Nanobody substitutions at the surface of a bacterial YcfA-like protein

Target, a YcfA-like protein: MWYYNFVTKRQKRLEKVRNNPKNVRFEELDQLLLEFGFKRRQPRSGSSHFIYIRGQLRLTIPMNRPHLREVYVKSVVKLLDEIENE

Starting nanobody: EVQLVESGGGLVRAGGSLRLSCAASLRTYTLSDLSAGWFRQDPGKEREFVAAISGSGGSTSYPDSVKGRFTISKDNARNAVYLQMNNLKPEDTAVYYCAVDLSSDSPDFPILYWGQGTQVTVSS

In silico complex, binder last:
Amino acid sequence: MWYYNFVTKRQKRLEKVRNNPKNVRFEELDQLLLEFGFKRRQPRSGSSHFIYIRGQLRLTIPMNRPHLREVYVKSVVKLLDEIENE
Amino acid sequence: EVQLVESGGGLVRAGGSLRLSCAASLRTYTLSDLSAGWFRQDPGKEREFVAAISGSGGSTSYPDSVKGRFTISKDNARNAVYLQMNNLKPEDTAVYYCAVDLSSDSPDFPILYWGQGTQVTVSS
Repeated sequence: MWYYNFVTKRQKRLEKVRNNPKNVRFEELDQLLLEFGFKRRQPRSGSSHFIYIRGQLRLTIPMNRPHLREVYVKSVVKLLDEIENE
Repeated sequence: EVQLVESGGGLVRAGGSLRLSCAASLRTYTLSDLSAGWFRQDPGKEREFVAAISGSGGSTSYPDSVKGRFTISKDNARNAVYLQMNNLKPEDTAVYYCAVDLSSDSPDFPILYWGQGTQVTVSS
């Protein structure tokens, strides 16, 4: 069946982040959150972080360079896995 | 699904007491691993921190505006978080929200899951 061989862009991106959480850039996590239906907001001007809202969830993600902290990425991956496995 | 449901709100006269409850259904998360808190919100304002409790329940935190009057507690076996509110004042009128922090890291960048809120109204 063709749908068994199908890998969505969202699923592939989540797998990439899960498998290498030390090398995740802000832009990668941003795109993944948007694909999961989060709405991005920027706090007042000059802020170095973004707020993401989805229903009852509110995340704050810093624009860290060059990569986001591994522990934070792992927490976000666990959350996205929870959403996907509902 | 993850779900938080607050109860125990209502109308009370100044000087009175209320006990808020937050029933949690956390699926793959375990309440004893999570810090939890209560926040409140007036219309048109940002949510204000009211109380926090560590995963184990051994550490609590309060702003000066409620310290000595409010007590957060949790029952990890029952998946519940509580807020005992004593000596209530009209200024305590707000929608009260339970929240859990689903992150394993920084208090500066939490992953907050919010309840739906319960109204508390304190009349003079």

The site combined a target helix, from Val71 to Asn85, with a strand from Leu57 to Pro62 and the adjoining Gln56. The nanobody's CDR1 loop met the helix around Lys78 and Glu82, while its CDR3 loop ran along the strand and reached across to the helix. Numbering is sequential along each chain and follows no antibody scheme. Residues named here between positions 49 and 86 are the target's, and all others are the nanobody's.

All structures and changes in binding came from computer prediction, with nothing measured at the bench. Each mutant was compared with the parent sequence, meaning the best design up to that point.

1. Tyr29Pro/Phe109Tyr/Leu112Ala sent computed binding sharply down. In the parent sequence, Tyr29 in CDR1 lay against target Lys78 and Glu82, while in CDR3 Phe109 rested on Thr60, Pro62 and Tyr72, and Leu112 paired its backbone with Arg58. The mutant could not be placed reliably on the target, and no single substitution could be blamed.

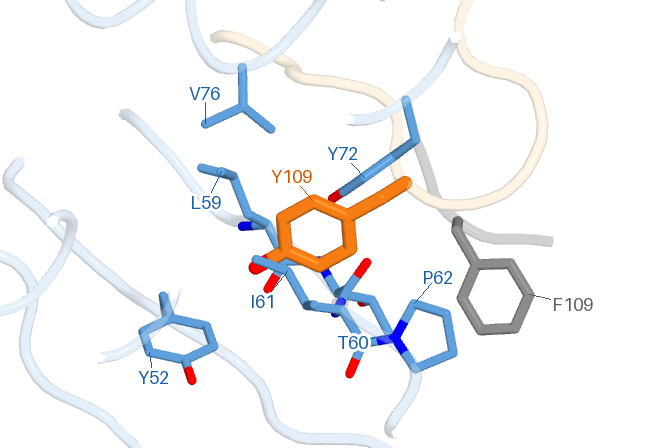
Phe109Tyr overlaid on the parent's pose near target Thr60, Pro62 and Tyr72, with the old side chain gray, the new one orange and target residues blue. Each close-up shows one of several predicted models, with close polar atoms joined by dashes; a bond that most other predictions lack is treated as absent in the text.

2. Tyr113Gln was strongly disfavored by the calculation. This CDR3 tyrosine had packed against target Gln56 and Leu57, and with glutamine no dependable binding mode emerged. A polar amide was probably a poor cover for the leucine's hydrocarbon surface.

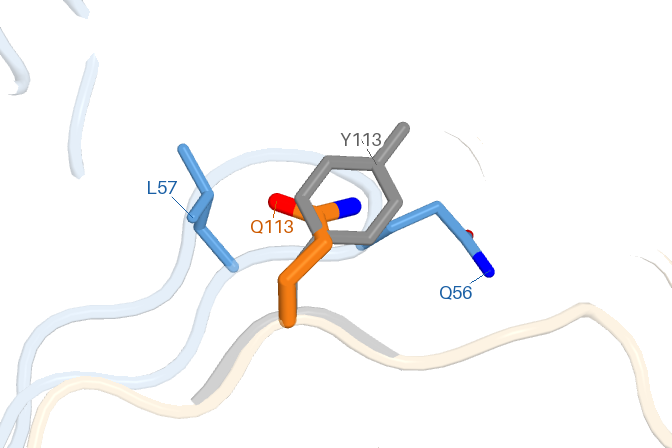
Tyr113Gln overlaid on the parent's pose beside target Gln56 and Leu57.

3. Thr28Gly/Ser35Asp/Leu112Ile was a far poorer predicted binder, with an uncertain position on the target. Glycine removed a CDR1 side chain that had hydrogen-bonded to target Lys78 and Glu82. Ser35 had made no lasting contact, and Leu112 had bonded through its backbone, but either change could have disturbed loop shape.

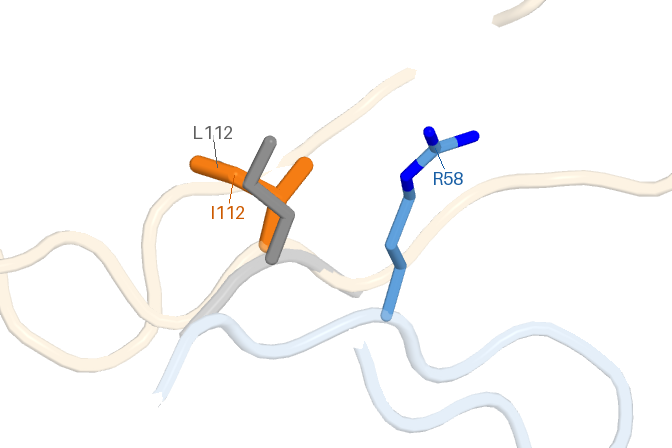
Leu112Ile beside target Arg58.

4. With Leu26His, computed binding fell steeply and the complex became uncertain. Leu26 had only grazed target Glu82, so its contacts did not explain the loss. The leucine may have helped to shape CDR1.

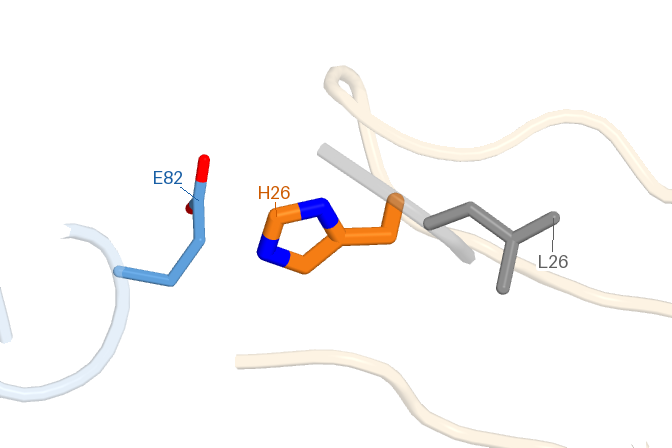
Leu26His near target Glu82.

5. The calculation heavily disfavored Leu26Tyr/Ser106Gly/Leu112Gln and settled on no clear arrangement. Leu26 and Ser106 had merely brushed target Glu82 and Arg69, respectively, and glutamine could in principle have kept Leu112's backbone bond. The result fitted a structural role for Leu26 without isolating it.

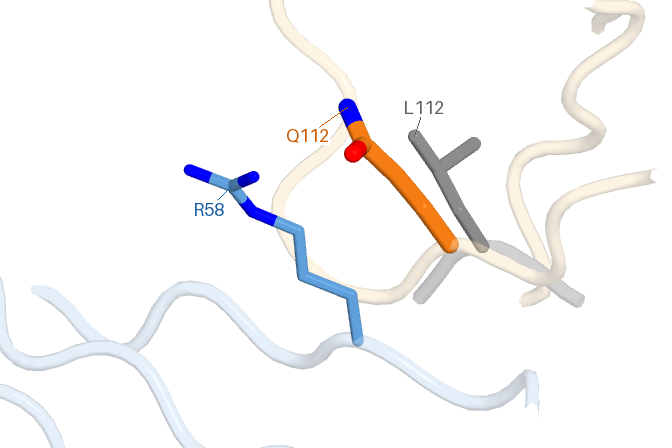
Leu112Gln next to target Arg58.

6. Tyr29Phe/Pro110Arg/Tyr113Phe was a poorer predicted binder. Both phenylalanines retained the tyrosines' packing, and Phe29 also reached target Leu79. Arg110 in CDR3 formed a backbone hydrogen bond with Thr60, which proline had scarcely touched. Elsewhere, however, Arg27 lost its salt bridge to Glu82, Thr28 its bond to Lys78, and Asp105 its contact with Val71, perhaps outweighing the gains.

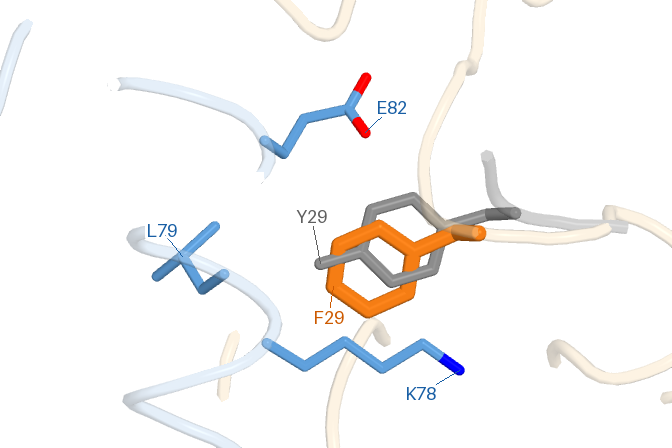
Tyr29Phe among target Lys78, Leu79 and Glu82.

7. Arg27Asn/Ser103Gly/Phe109Val brought computed binding far down, leaving no trustworthy complex. Asparagine could not reproduce Arg27's salt bridge with target Glu82, and valine offered much less surface than Phe109 had spread over Thr60, Pro62 and Tyr72. Either loss might have mattered, whereas Ser103 had made only glancing contact with Ser75.

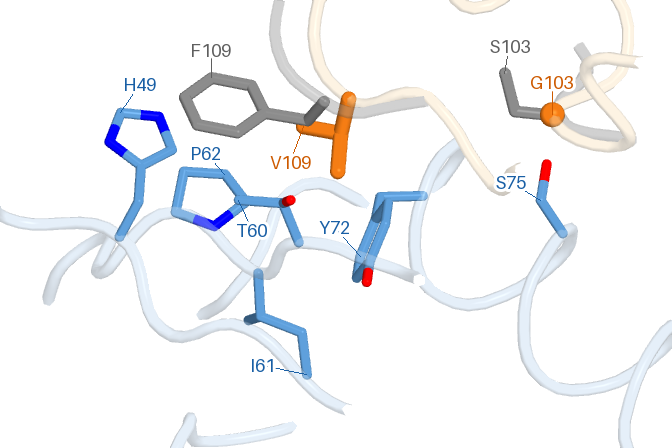
Phe109Val and Ser103Gly with target Thr60, Pro62, Tyr72 and Ser75.

8. Thr28Tyr/Asp105Tyr/Leu112Trp was disfavored by the calculation. Tyr28 bonded to target Lys78 through its backbone and reached Asn85, while Tyr105 and Trp112 simply preserved the contacts with Val71 and Arg58. Arg27 lost its packing and salt bridge with Glu82, suggesting that the added bulk had displaced part of CDR1.

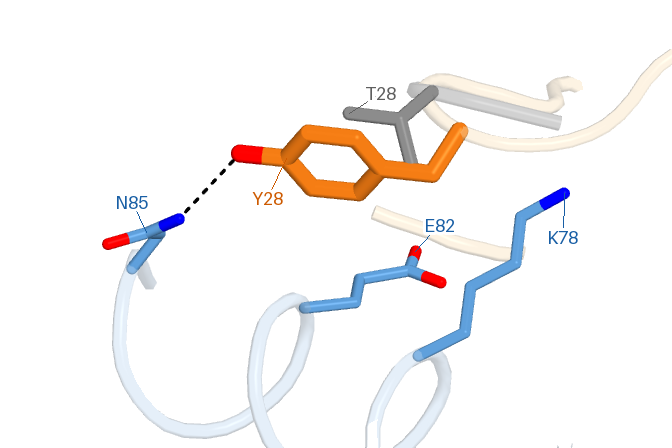
Thr28Tyr alongside target Lys78, Glu82 and Asn85.

9. Thr28Arg/Tyr29Arg/Tyr113Thr made a much poorer predicted binder that could not be positioned with confidence. The arginines might have paired with target Glu82, but also risked repulsion from Lys78. Threonine meanwhile put a small polar side chain where a ring had covered Leu57. These effects could not be separated.

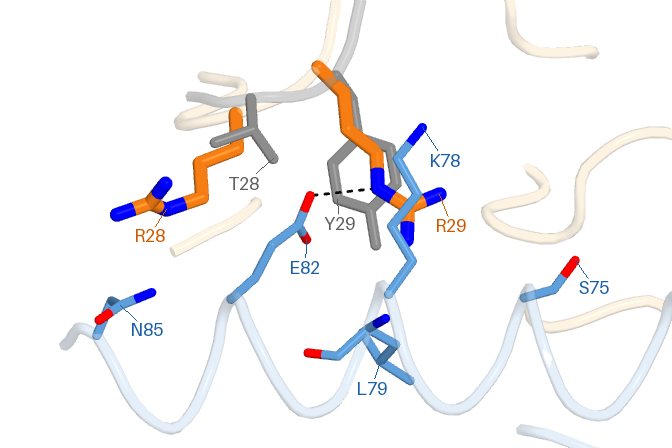
Tyr29Arg and Thr28Arg near target Lys78, Leu79, Glu82 and Asn85.

10. Computed binding went down sharply for Tyr29Arg alone, again without a reliable complex. Tyrosine's flat ring had lain against target Lys78 and Glu82, both of which have hydrocarbon stems beneath their charged tips. A flexible, charged arginine was apparently no replacement for that packing.

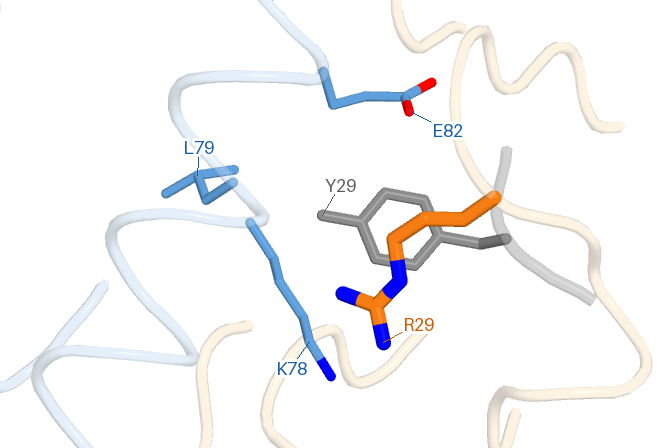
Tyr29Arg facing target Lys78, Leu79 and Glu82.

11. Tyr113Leu raised computed binding, and this mutant became the parent sequence. Leucine packed against target Gln56 and Leu57 as tyrosine had, although framework residues Trp114 and Gly115 each lost a backbone hydrogen bond to Gln56. The contacts alone did not explain the gain. Given the glutamine result, a compact nonpolar side chain seemed to suit this spot.

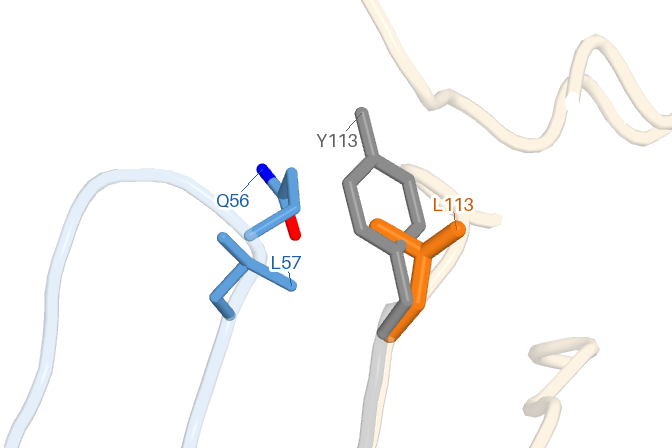
Tyr113Leu against target Gln56 and Leu57.

12. Arg27Gln/Thr28Ile/Leu112Tyr lowered computed binding. Gln27 still bonded to the backbone of target Asn85, and Tyr112 kept the pairing with Arg58. Ile28 traded threonine's side-chain hydrogen bonds for broader packing on Lys78, Asp81 and Glu82. Removing Arg27's positive charge near this acidic patch may have been costly, though it was not tested alone.

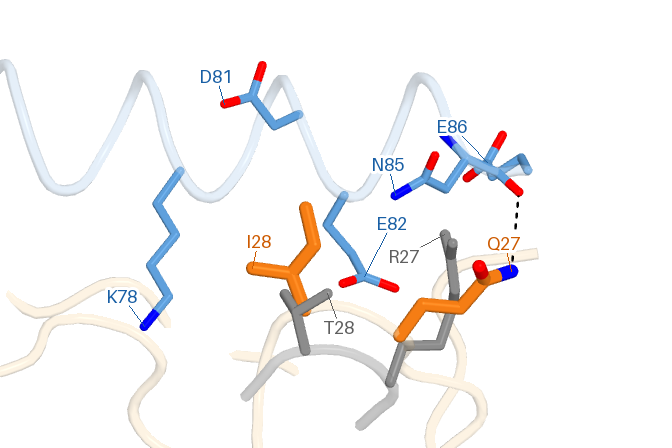
Thr28Ile and Arg27Gln near target Lys78, Asp81, Glu82 and Asn85.

13. Thr28Gly/Pro110Asp/Leu113Tyr was a far poorer predicted binder. Asp110 bonded to target Thr60 through both backbone and side chain, but Gly28 lost threonine's contacts with Glu82, and Arg27 and Tyr29 each lost a hydrogen bond to the helix. Tyr113 added a bond to Gln56 while reversing a favorable substitution. New hydrogen bonds along the strand were evidently not enough.

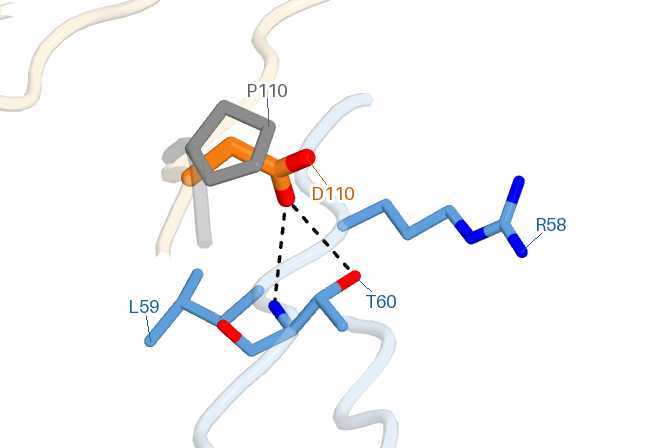
Pro110Asp beside target Arg58, Leu59 and Thr60.

14. The calculation strongly disfavored Tyr29Trp/Leu102Met/Ser104Leu. In CDR3, Met102 gained packing on target Leu79, and Leu104 on Lys74 and Ser75. Trp29 stayed against Lys78 and Glu82 but lacked the hydrogen bond that tyrosine made to Leu79's backbone in the parent sequence. Arg27 and Thr28 also lost bonds, so the larger side chains may have unsettled the fit against the helix.

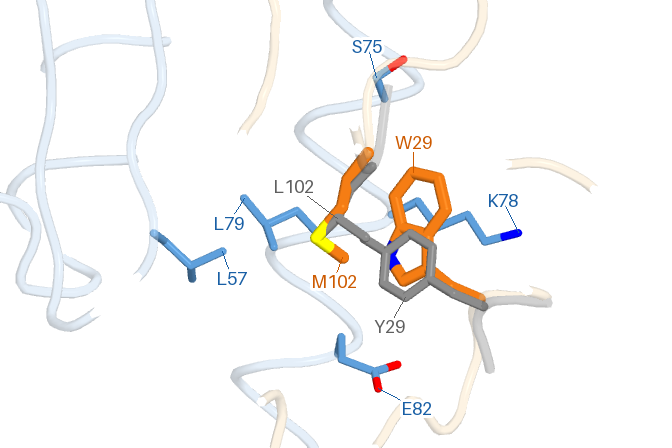
Tyr29Trp and Leu102Met around target Leu57, Lys78, Leu79 and Glu82.

15. For Arg27Val/Ser104Val/Phe109Tyr, computed binding dropped a long way. Tyr109 kept phenylalanine's partners, and Val104 packed on target Val71. Val27 could not make arginine's side-chain bonds to the backbone of Glu82 and Asn85, and Thr28 lost contacts with Lys78 and Glu82. A weakened CDR1 was a plausible cause.

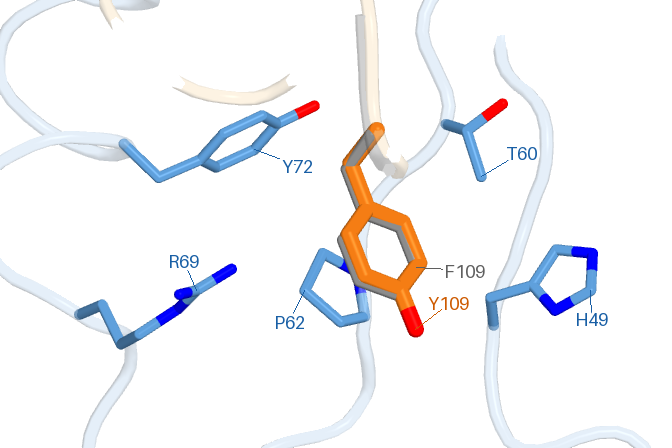
Phe109Tyr with target His49, Thr60, Pro62 and Tyr72.

16. Asp108His/Pro110Ala/Leu112Lys was a better predicted binder and was carried forward as the parent sequence. Ala110 formed a backbone hydrogen bond with target Thr60, and Lys112 kept the one with Arg58. His108 lightly touched the region around Pro62, where aspartate had made no stable contact. Unlike proline, alanine has a backbone NH available for strand pairing. Yet arginine and aspartate at position 110 had also paired with Thr60 in disfavored mutants, so the credit belonged to the combination.

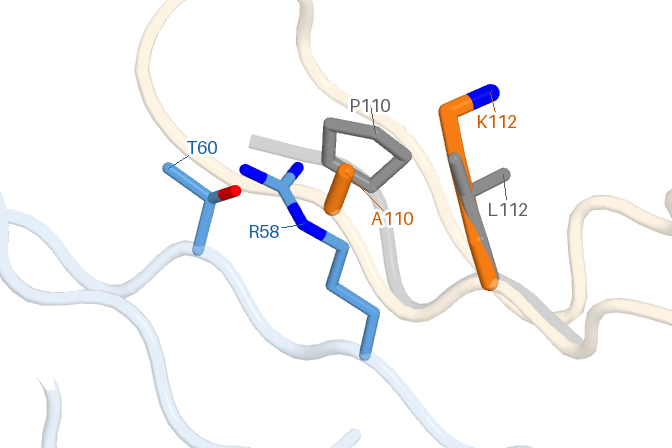
Pro110Ala and Leu112Lys along target Arg58 and Thr60.

17. Thr28Leu/Asp105Gln/Lys112Arg was favored by the calculation and became the parent sequence. Leu28 packed on target Lys78, Asp81 and Glu82, with backbone bonds to Lys78 and Glu82. Gln105 gave up aspartate's salt bridge to Arg69 and hydrogen bond to Tyr72, but packed on both Val71 and Tyr72. Arg112 preserved the strand pairing, Arg27 gained a bond to Asp81's backbone, and His108 settled against Pro62. Broader packing may have helped, although Ile28 had covered the same residues in a poorer mutant.

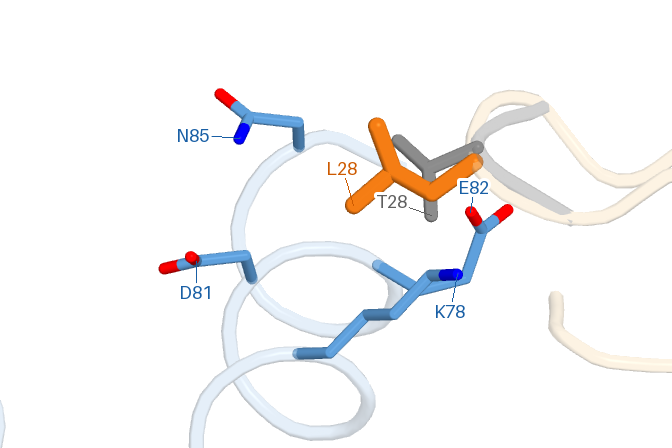
Thr28Leu against target Lys78, Asp81, Glu82 and Asn85.

18. Gln105Leu/Ile111Gly/Arg112Tyr sent computed binding steeply down, and no credible complex remained. Ile111 had packed on target Leu59, Ser75, Val76 and Leu79, bridging strand and helix. Leaving that largely hydrophobic patch uncovered was the likeliest cause, though the changes beside Val71 and Arg58 could have contributed.

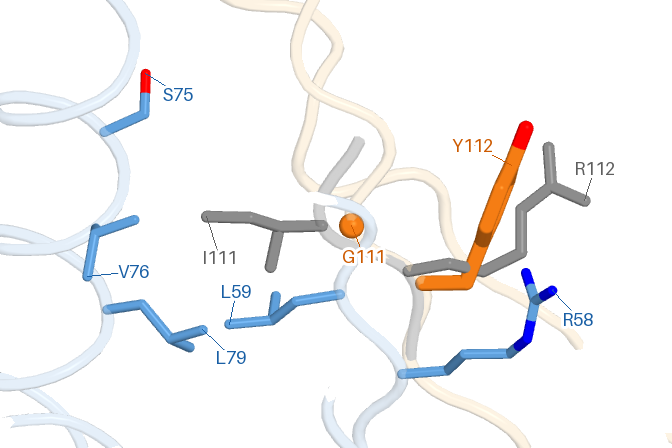
Ile111Gly and Arg112Tyr with target Arg58, Leu59, Ser75, Val76 and Leu79.

19. Arg27Asn/Tyr29Asp/Ser103Tyr was a much poorer predicted binder, with no well-defined placement. Asparagine shortened the side chain that had reached target Asp81 and Asn85, and aspartate replaced Tyr29's ring with a negative charge near Glu82. Tyrosine added bulk where Ser103 had hydrogen-bonded to Ser75. Any of these could have disrupted the fit.

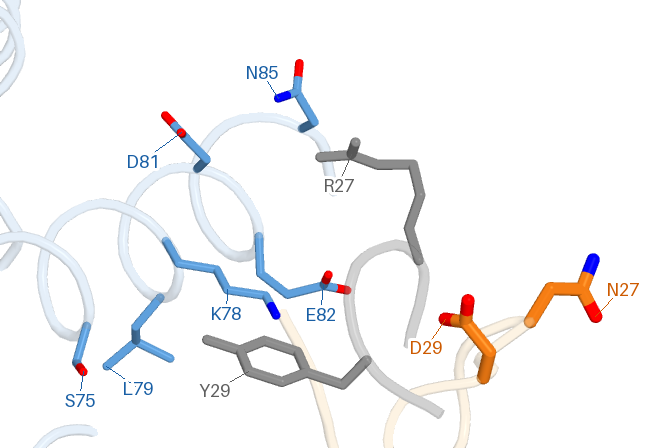
Tyr29Asp and Arg27Asn overlaid on the parent's pose near target Lys78, Asp81, Glu82 and Asn85.

The best design was mutant 17, a far better predicted binder than the starting nanobody, with a confidently modelled interface. It carried Thr28Leu/Asp105Gln/Asp108His/Pro110Ala/Leu112Arg/Tyr113Leu.

Final nanobody: EVQLVESGGGLVRAGGSLRLSCAASLRLYTLSDLSAGWFRQDPGKEREFVAAISGSGGSTSYPDSVKGRFTISKDNARNAVYLQMNNLKPEDTAVYYCAVDLSSQSPHFAIRLWGQGTQVTVSS

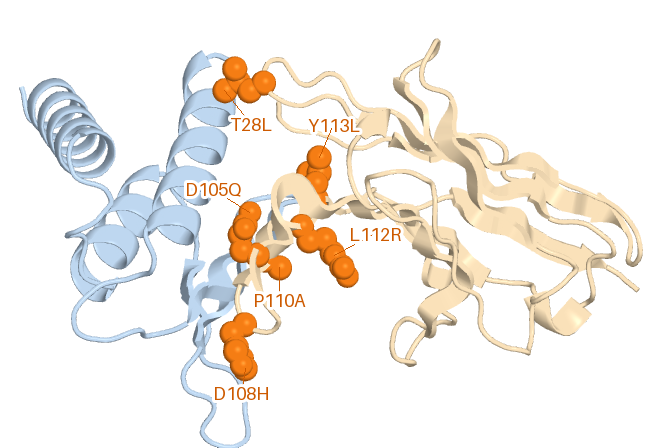
The final complex, with the target pale blue, the nanobody pale orange and side chains that differ from the start shown as orange spheres.

Along the target strand, the predictions favored backbone pairing from nanobody positions 110, 112 and 114 to Thr60, Arg58 and Gln56, with nonpolar side chains in between. Phe109 covered Pro62 and Tyr72, Ile111 covered Leu59, Val76 and Leu79, and Leu113 lay on Leu57. Position 112 kept its backbone bond with varied side chains, while His108 and Gln105 added packing nearby. Against the helix, the favored CDR1 offered a long, positive Arg27 near the acidic residues, with Leu28 and Tyr29 lying across Lys78 and Glu82.

The clearest things to avoid, each disfavored on its own, were glutamine at 113, arginine at 29 and histidine in place of Leu26. Combined substitutions also cautioned against replacing Arg27, shrinking Phe109 or Ile111, and putting glycine at 28. Overall, the calculation favored a CDR3 that paired with the strand and covered its hydrophobic neighbors while CDR1 stayed seated on the helix.